User: What chemical problem does a nanobody face at its site on this bacterial VRR-NUC domain-containing protein?

Advisor: It has to cover aromatic and aliphatic side chains while accommodating the charged ones around them, which are costly to bury without a partner. All structures and binding outcomes here are computed predictions, not laboratory measurements.

User: I have both sequences, numbered straight along each chain with no antibody scheme.

Target: MMTVEKDIEKYLIKRAKEIGALVRKCQWVGHNHCPDRILMLPHMTLWVEVKAPKQKPRAGQQREHERMRQHGQWVTVVASRADVDCLIAKLNDSES

Starting nanobody: EVQLVESGGGLVQAGGSLRLSCVASGITDFRGWTAWYRQPPGNERDWVATILRALTQYADSVKGRFTVSRDNAKNTLYLQMNSLEPEDTATYYCWDRDRKIWGQGTLVTVSS

The predicted pose of the binder on its target:
Amino acid sequence: MMTVEKDIEKYLIKRAKEIGALVRKCQWVGHNHCPDRILMLPHMTLWVEVKAPKQKPRAGQQREHERMRQHGQWVTVVASRADVDCLIAKLNDSES
Amino acid sequence: EVQLVESGGGLVQAGGSLRLSCVASGITDFRGWTAWYRQPPGNERDWVATILRALTQYADSVKGRFTVSRDNAKNTLYLQMNSLEPEDTATYYCWDRDRKIWGQGTLVTVSS
């Protein structure tokens, strides 16, 4: 049975592939709180954390995400199919 | 050759607003990876916000209060700063990642 979080993640993968992204699941070796997915596009790479609706990244994840952003990474959170659609729209606009 | 010139800095009371501008001259494409940094007195230069085409991202310390935007017709990058706090006091710099150039900076002082 697919959880709501896994449904959102599958939708993210589908939509990202439609705009030409290479999508990979990520995990740090020796560290905690790696974002779930990396999306690689010709002009940028972004990291996406997937959460169930109304859930936010835990405090440790928030700290890691901020650290990553401070090092020039794009880190975003999606918690719904609508969030995914919004993200994809922004990525398509960047490609124009 | 591209040059970046920041403006709009000044003295403002806490809770106030300012809009900073970064004008690029000699530009052929000012839609690339550009960012705002700030250097508080006696401290290191800190990242504030980044814009790449339509995508934006903010440091946690300014999220919800600052907005980065771009006017392509004017080759200008903006930083709208609302709900300013004394800790926002710094020299603000515009950065073009692709060209690896900084502007000269504009000073923002927020008084309590």
């Amino acid at each position: 049975m697919m959880t709501v979080e896994k449904d959102i993640e599958k939708y993210l993968i589908k939509r990202a592939k439609e705009i030409g992204a290479l999508v990979r699941k990520c995990q740090w070796v020796g560290h905690n709180h790696c974002p779930d997915r990396i999306l690689m596009l010709p002009h940028m790479t972004l990291w996406v954390e997937v959460k169930a609706p109304k859930q936010k990244p835990r405090a440790g994840q928030q700290r890691e995400h901020e650290r990553m952003r401070q090092h020039g990474q794009w880190v975003t959170v999606v918690a719904s199919r609508a969030d995914v659609d919004c993200l994809i729209a922004k990525l398509n606009d960047s490609e124009s | 050759e591209v040059q970046l010139v920041e403006s709009g800095g000044g003295l403002v009371q806490a809770g106030g607003s300012l809009r900073l501008s970064c004008v690029a001259s000699g530009i052929t494409d000012f839609r690339g990876w550009t960012a705002w940094y700030r250097q508080p007195p006696g401290n290191e230069r800190d990242w504030v916000a980044t814009i790449l085409r339509a995508l934006t991202q903010y440091a946690d310390s300014v999220k919800g209060r600052f907005t980065v935007s771009r006017d392509n017709a004017k080759n200008t990058l903006y930083l709208q700063m609302n709900s300013l706090e004394p800790e926002d006091t710094a020299t603000y710099y515009c950065w073009d990642r692709d060209r690896k150039i900084w502007g000269q900076g504009t000073l923002v002082t927020v008084s309590s």

Is R53→H + T56→L likely to make the binder stickier?

Advisor: No, likely less sticky. In the binder's CDR2, R53 rests against target S94, while T56 only grazes target W74. The variant has no dependable placement, so neither change can be singled out.

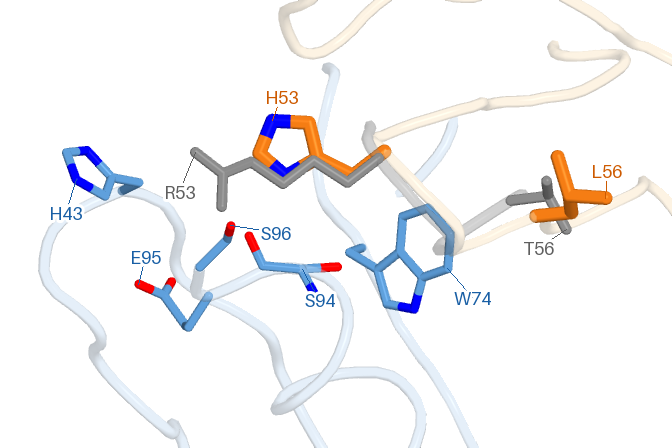
R53→H + T56→L near target W74 and S94, with old side chains gray, new ones orange and target residues blue. Each close-up shows one of several predicted models, with close polar atoms joined by dashes; the discussion ignores those that don't recur across predictions.

User: Is L55→P a gain or a loss for binding?

Advisor: A predicted loss, with no reliable pose. Binder L55 nestles among target M44, W74, K90 and L91. Proline probably gives up that nonpolar reach and constrains the loop's backbone.

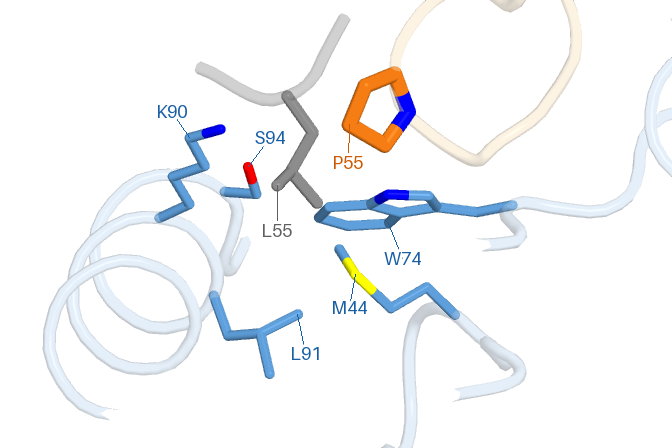
L55→P beside target M44, W74, K90 and L91.

User: Does L52→I + R53→E lose or gain affinity?

Advisor: It is predicted to lose affinity, and its position is uncertain. Binder L52 lies against target M44 and W74. Isoleucine's branching might fit poorly there, or glutamate at 53 might be repelled by the target's acidic tail.

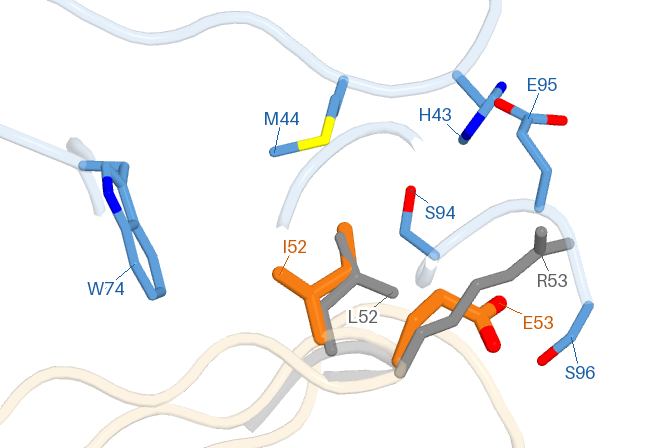
L52→I + R53→E near target M44, W74, S94 and E95.

User: Would L55→A + Y58→E make it stickier?

Advisor: No, likely less sticky, with no trustworthy pose. Alanine removes most of the leucine's nonpolar surface, a plausible cause, though binder Y58, which only brushes target R69, changes too.

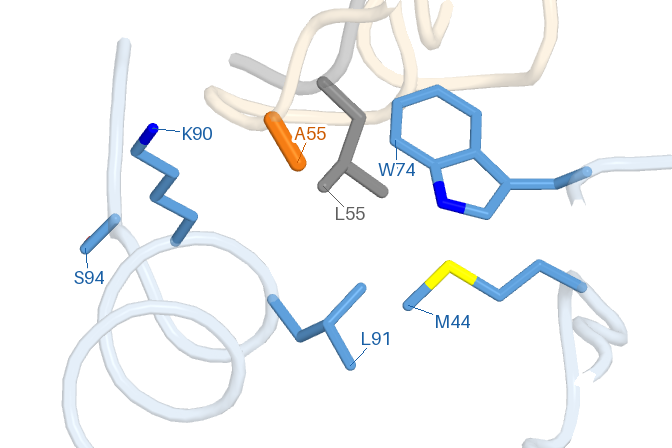
L55→A beside target M44, W74, K90 and L91.

User: Gain or loss for T50→E + T56→M?

Advisor: Seemingly a loss, as the model cannot settle the complex. Binder T50, in CDR2, touches target W74. Burying a charge there could be costly, but methionine at 56 may also contribute.

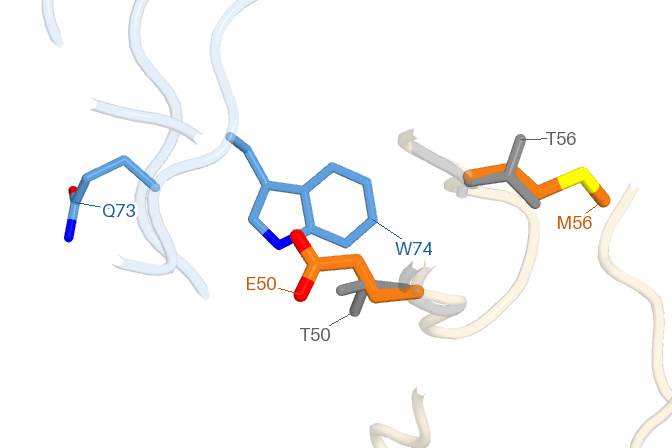
T50→E + T56→M, laid onto the parent's pose, near target Q73 and W74.

User: How does T50→N + L55→T affect affinity?

Advisor: Predicted affinity falls, and the pose is unresolved. Both binder positions contact target W74 in the parent sequence. Shorter, more polar threonine may suit the leucine's greasy surroundings poorly, though this pair cannot establish that.

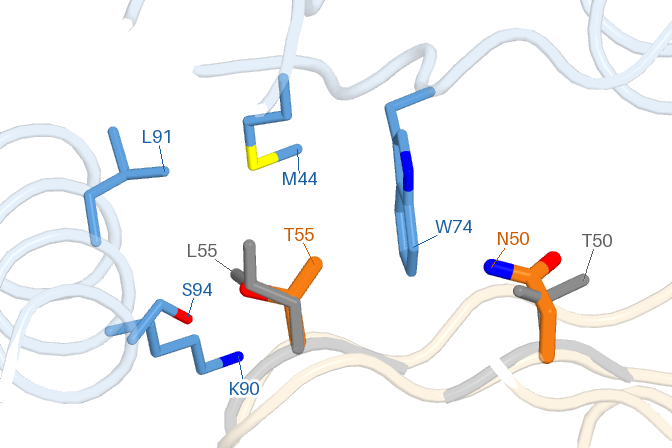
T50→N + L55→T, laid onto the parent's pose, near target M44, W74 and L91.

User: Is L52→Y likely to be stickier?

Advisor: Yes, likely much stickier, and it becomes the parent sequence. Tyrosine keeps leucine's contacts with target M44 and W74 and also reaches L91, suggesting its broad ring covers this patch better. Nearby, binder A54 gains target K90, binder L55 trades target M44 for L87, and binder R53 leaves target S94.

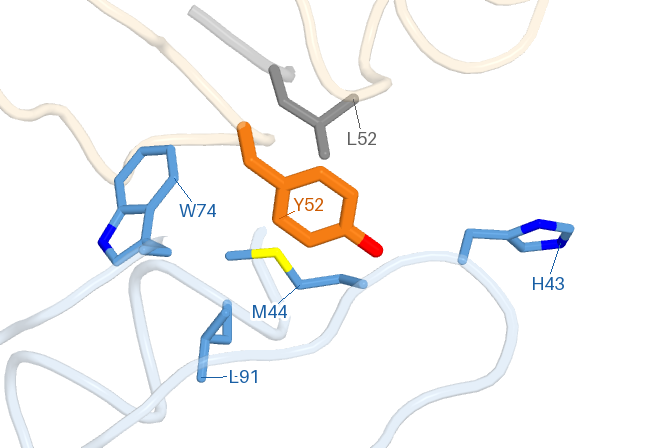
L52→Y beside target H43, M44, W74 and L91.

User: Is L55→Y + T56→Y a gain or a loss?

Advisor: A large predicted loss, without a credible pose. Binder L55 now sits among target W74, L87, K90 and L91, where a rigid ring may not fit. The added bulk at peripheral 56 could also matter.

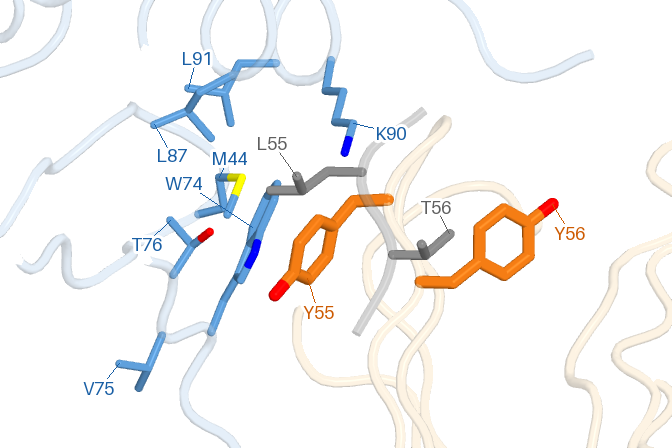
L55→Y + T56→Y near target W74, L87, K90 and L91.

User: Does Y52→F + L55→R lose or gain affinity?

Advisor: It loses heavily in the prediction, which leaves its placement in doubt. Arginine would bring positive charge into a nonpolar niche beside target K90. That confounds any reading of whether binder Y52 needs its hydroxyl.

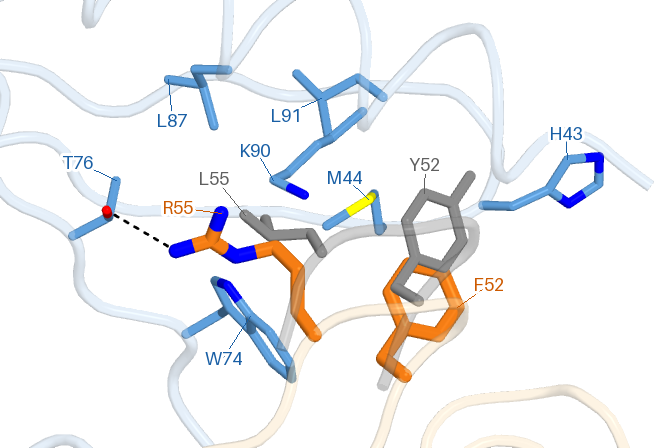
Y52→F + L55→R near target M44, W74, K90 and L91.

User: Would W33→E + D98→S be stickier?

Advisor: Yes, likely stickier, and both changes carry forward. In CDR1, binder W33 touches target M44, G72 and W74. Glutamate keeps only W74 but adds a hydrogen bond to it, plausibly through the indole NH. Position 98, in CDR3, has no lasting contact either way, yet its share cannot be separated. The gain comes despite binder Y52 losing target L91, L55 losing target L87, and Q57 losing a hydrogen bond to target R69.

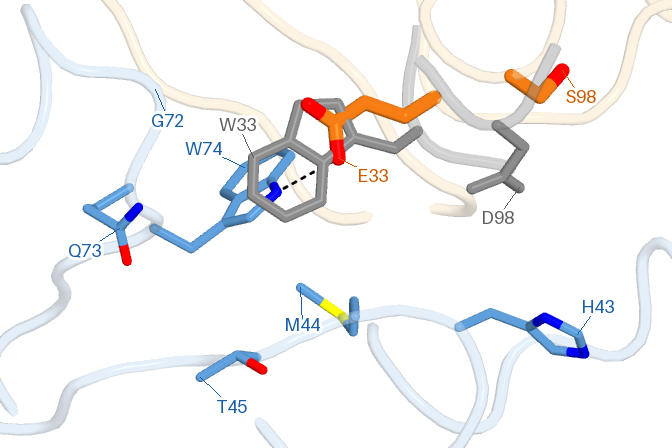
W33→E + D98→S, with target M44, G72 and W74.

User: Gain or loss for L55→V?

Advisor: Seemingly a large loss. Binder L55 contacts target W74 and K90 in this parent, while valine touches those plus M44 and L91. The contacts don't explain the drop; perhaps branching next to the backbone suits this loop poorly.

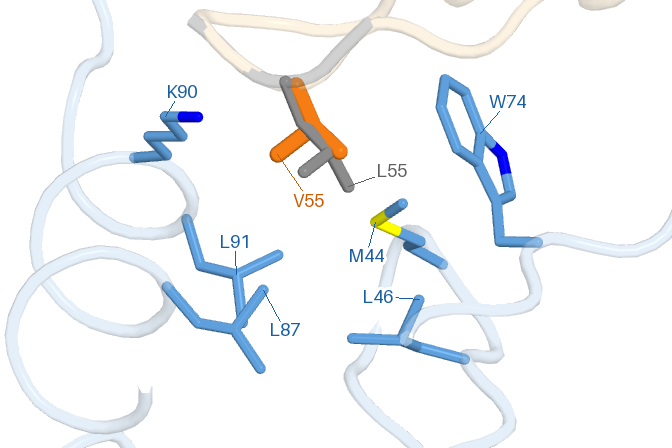
L55→V among target M44, W74, K90 and L91.

User: What happens to affinity with R53→P + A59→L?

Advisor: It is predicted to drop. Binder R53 now hydrogen-bonds to the backbone of target L91 and leans on D93, whereas proline merely touches L91. Position 59 skims target E66 and Q70 either way, and binder L55 regains target L87. The missing hydrogen bond is a plausible cause.

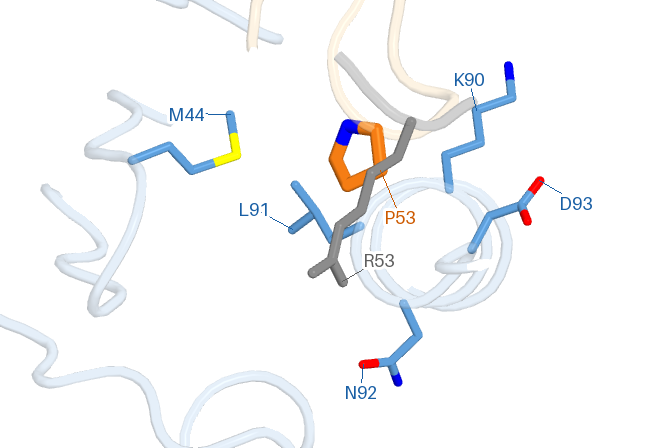
R53→P near target L91 and D93.

User: Is T50→L + Y52→I likely to be stickier?

Advisor: No, likely far less sticky, with no convincing pose. Both binder positions meet target W74, and Y52 also covers M44. Losing the ring that helped earlier probably hurts, though leucine at 50 might add crowding.

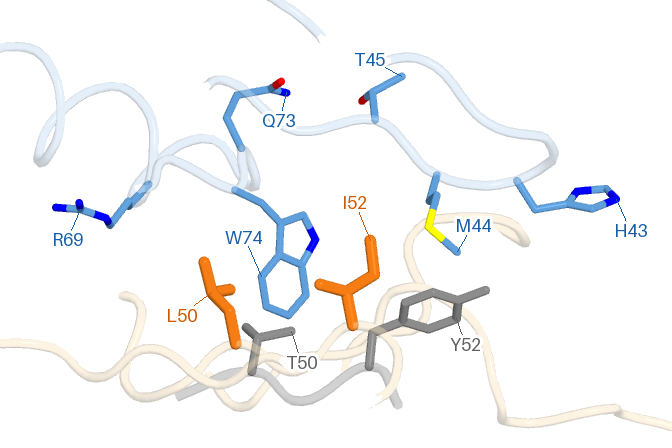
T50→L + Y52→I near target M44 and W74.

User: Is Y58→T + R97→K a gain or a loss?

Advisor: Seemingly a gain, so this design becomes the parent sequence. Threonine at 58 drops tyrosine's faint contact with target E66. In CDR3, lysine just reaches target G72, where arginine has no steady partner, and binder L55 recovers target L87. These small shifts don't clearly explain the result or credit either change.

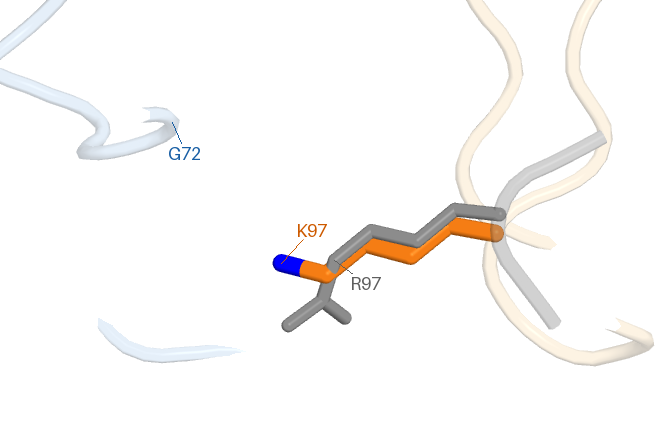
R97→K near target G72.

User: Does T34→S lose or gain affinity?

Advisor: Neither, by prediction, so the parent stays. At this CDR1 position, neither side chain holds a contact with the target, which may be why the methyl seems dispensable.

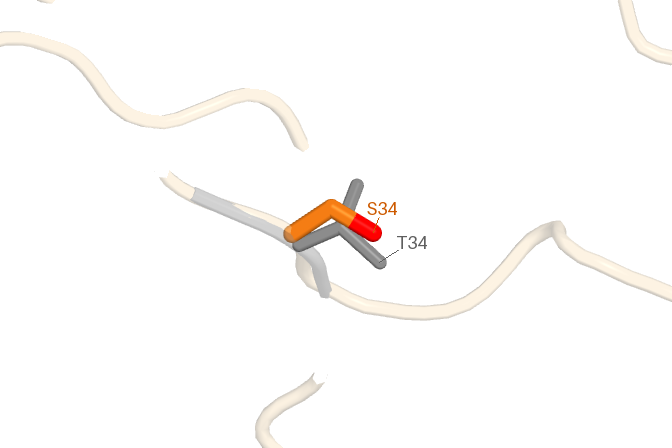
T34→S, with no target residue close enough to draw.

User: Would R53→Y + L55→F be stickier?

Advisor: No, likely much less sticky, and the pose becomes unreliable. Tyrosine may forfeit arginine's hydrogen bond to target L91, while phenylalanine may crowd the space between target W74, L87 and K90.

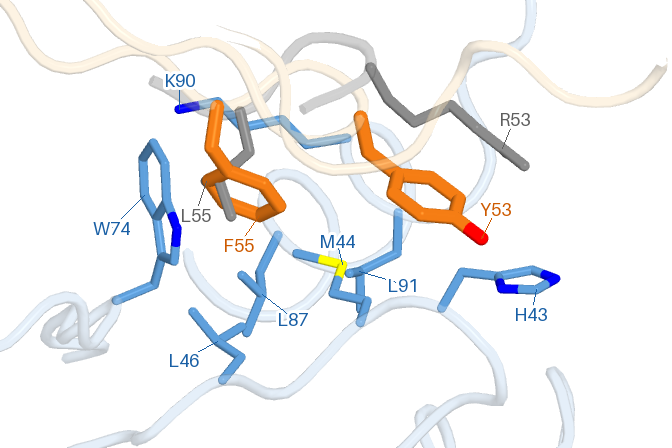
R53→Y + L55→F near target W74, L87, K90 and L91.

User: Gain or loss for T50→N + A54→F?

Advisor: Seemingly a wash, and it isn't kept. Asparagine still touches target W74. Phenylalanine retains alanine's contacts with target K90 and D93, including the backbone-to-backbone hydrogen bond with K90. Binder R31 gains a salt bridge to target D93, and Q57 a hydrogen bond to target R69, with no net benefit. Asparagine's tolerance here hints that L55→T drove the earlier paired loss.

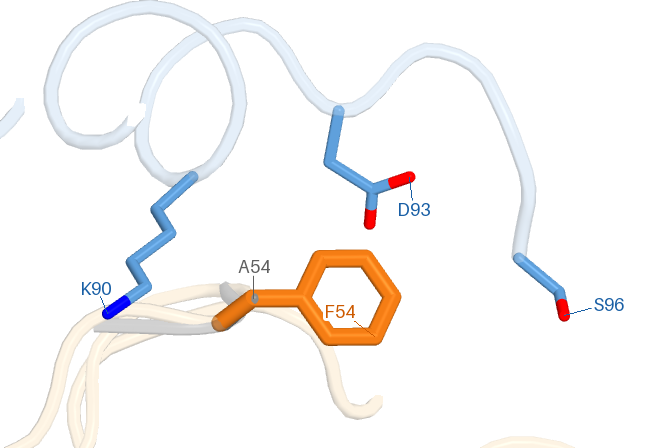
A54→F beside target K90, D93 and S96.

User: Does R53→K + A54→V lose or gain affinity?

Advisor: It is predicted to lose affinity. At 53, the hydrogen bond to target L91 gives way to bonds with D93 and S96 and contact with E95. Valine still touches target K90 and D93 but lacks the backbone bond to K90, and binder L55 trades target L87 for M44. Bonds to the tail may be poor substitutes for those to the helix.

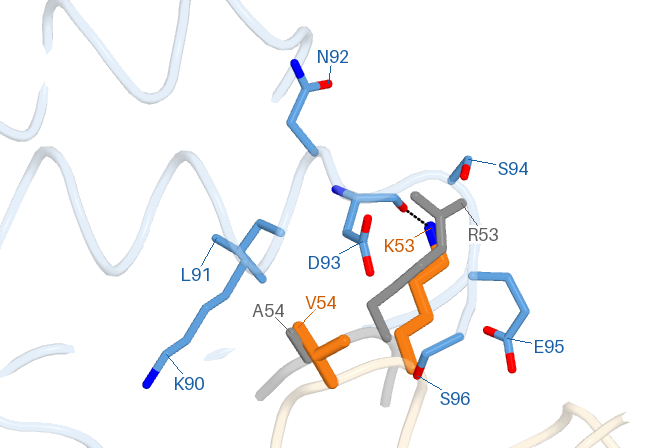
R53→K + A54→V near target K90, L91, D93, E95 and S96.

User: Which design is best overall?

Advisor: The one carrying W33→E + L52→Y + Y58→T + R97→K + D98→S. It is predicted to bind far better than the start, with a confidently modelled interface.

Final nanobody: EVQLVESGGGLVQAGGSLRLSCVASGITDFRGETAWYRQPPGNERDWVATIYRALTQTADSVKGRFTVSRDNAKNTLYLQMNSLEPEDTATYYCWDKSRKIWGQGTLVTVSS

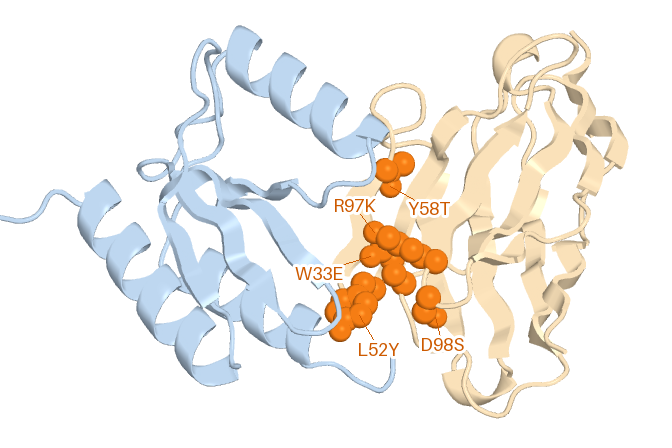
The whole final complex, target pale blue and binder pale orange, with side chains that differ from the start as orange spheres.

User: What does this target want from a binder?

Advisor: The predictions favor surrounding target W74, mainly with CDR2. That means tyrosine at binder 52 over target M44 and W74, leucine at 55 against target W74, L87 and K90, and a small polar residue at 50. Glutamate at 33, favored alongside serine at 98, supplies a hydrogen bond to W74.

Around that core, they favor hydrogen bonds to the target's backbone: binder R53 to L91, the backbone of binder 54 to K90, and binder Q57 to Q73 and V75. Framework W47 meets target R69 and Q70, and D60 meets target E66, though these two and Q57 are never varied.

Avoid replacing binder L55, since even valine brings a large predicted loss. Be wary of replacing R53 or putting isoleucine at 52, although that evidence comes only from paired changes.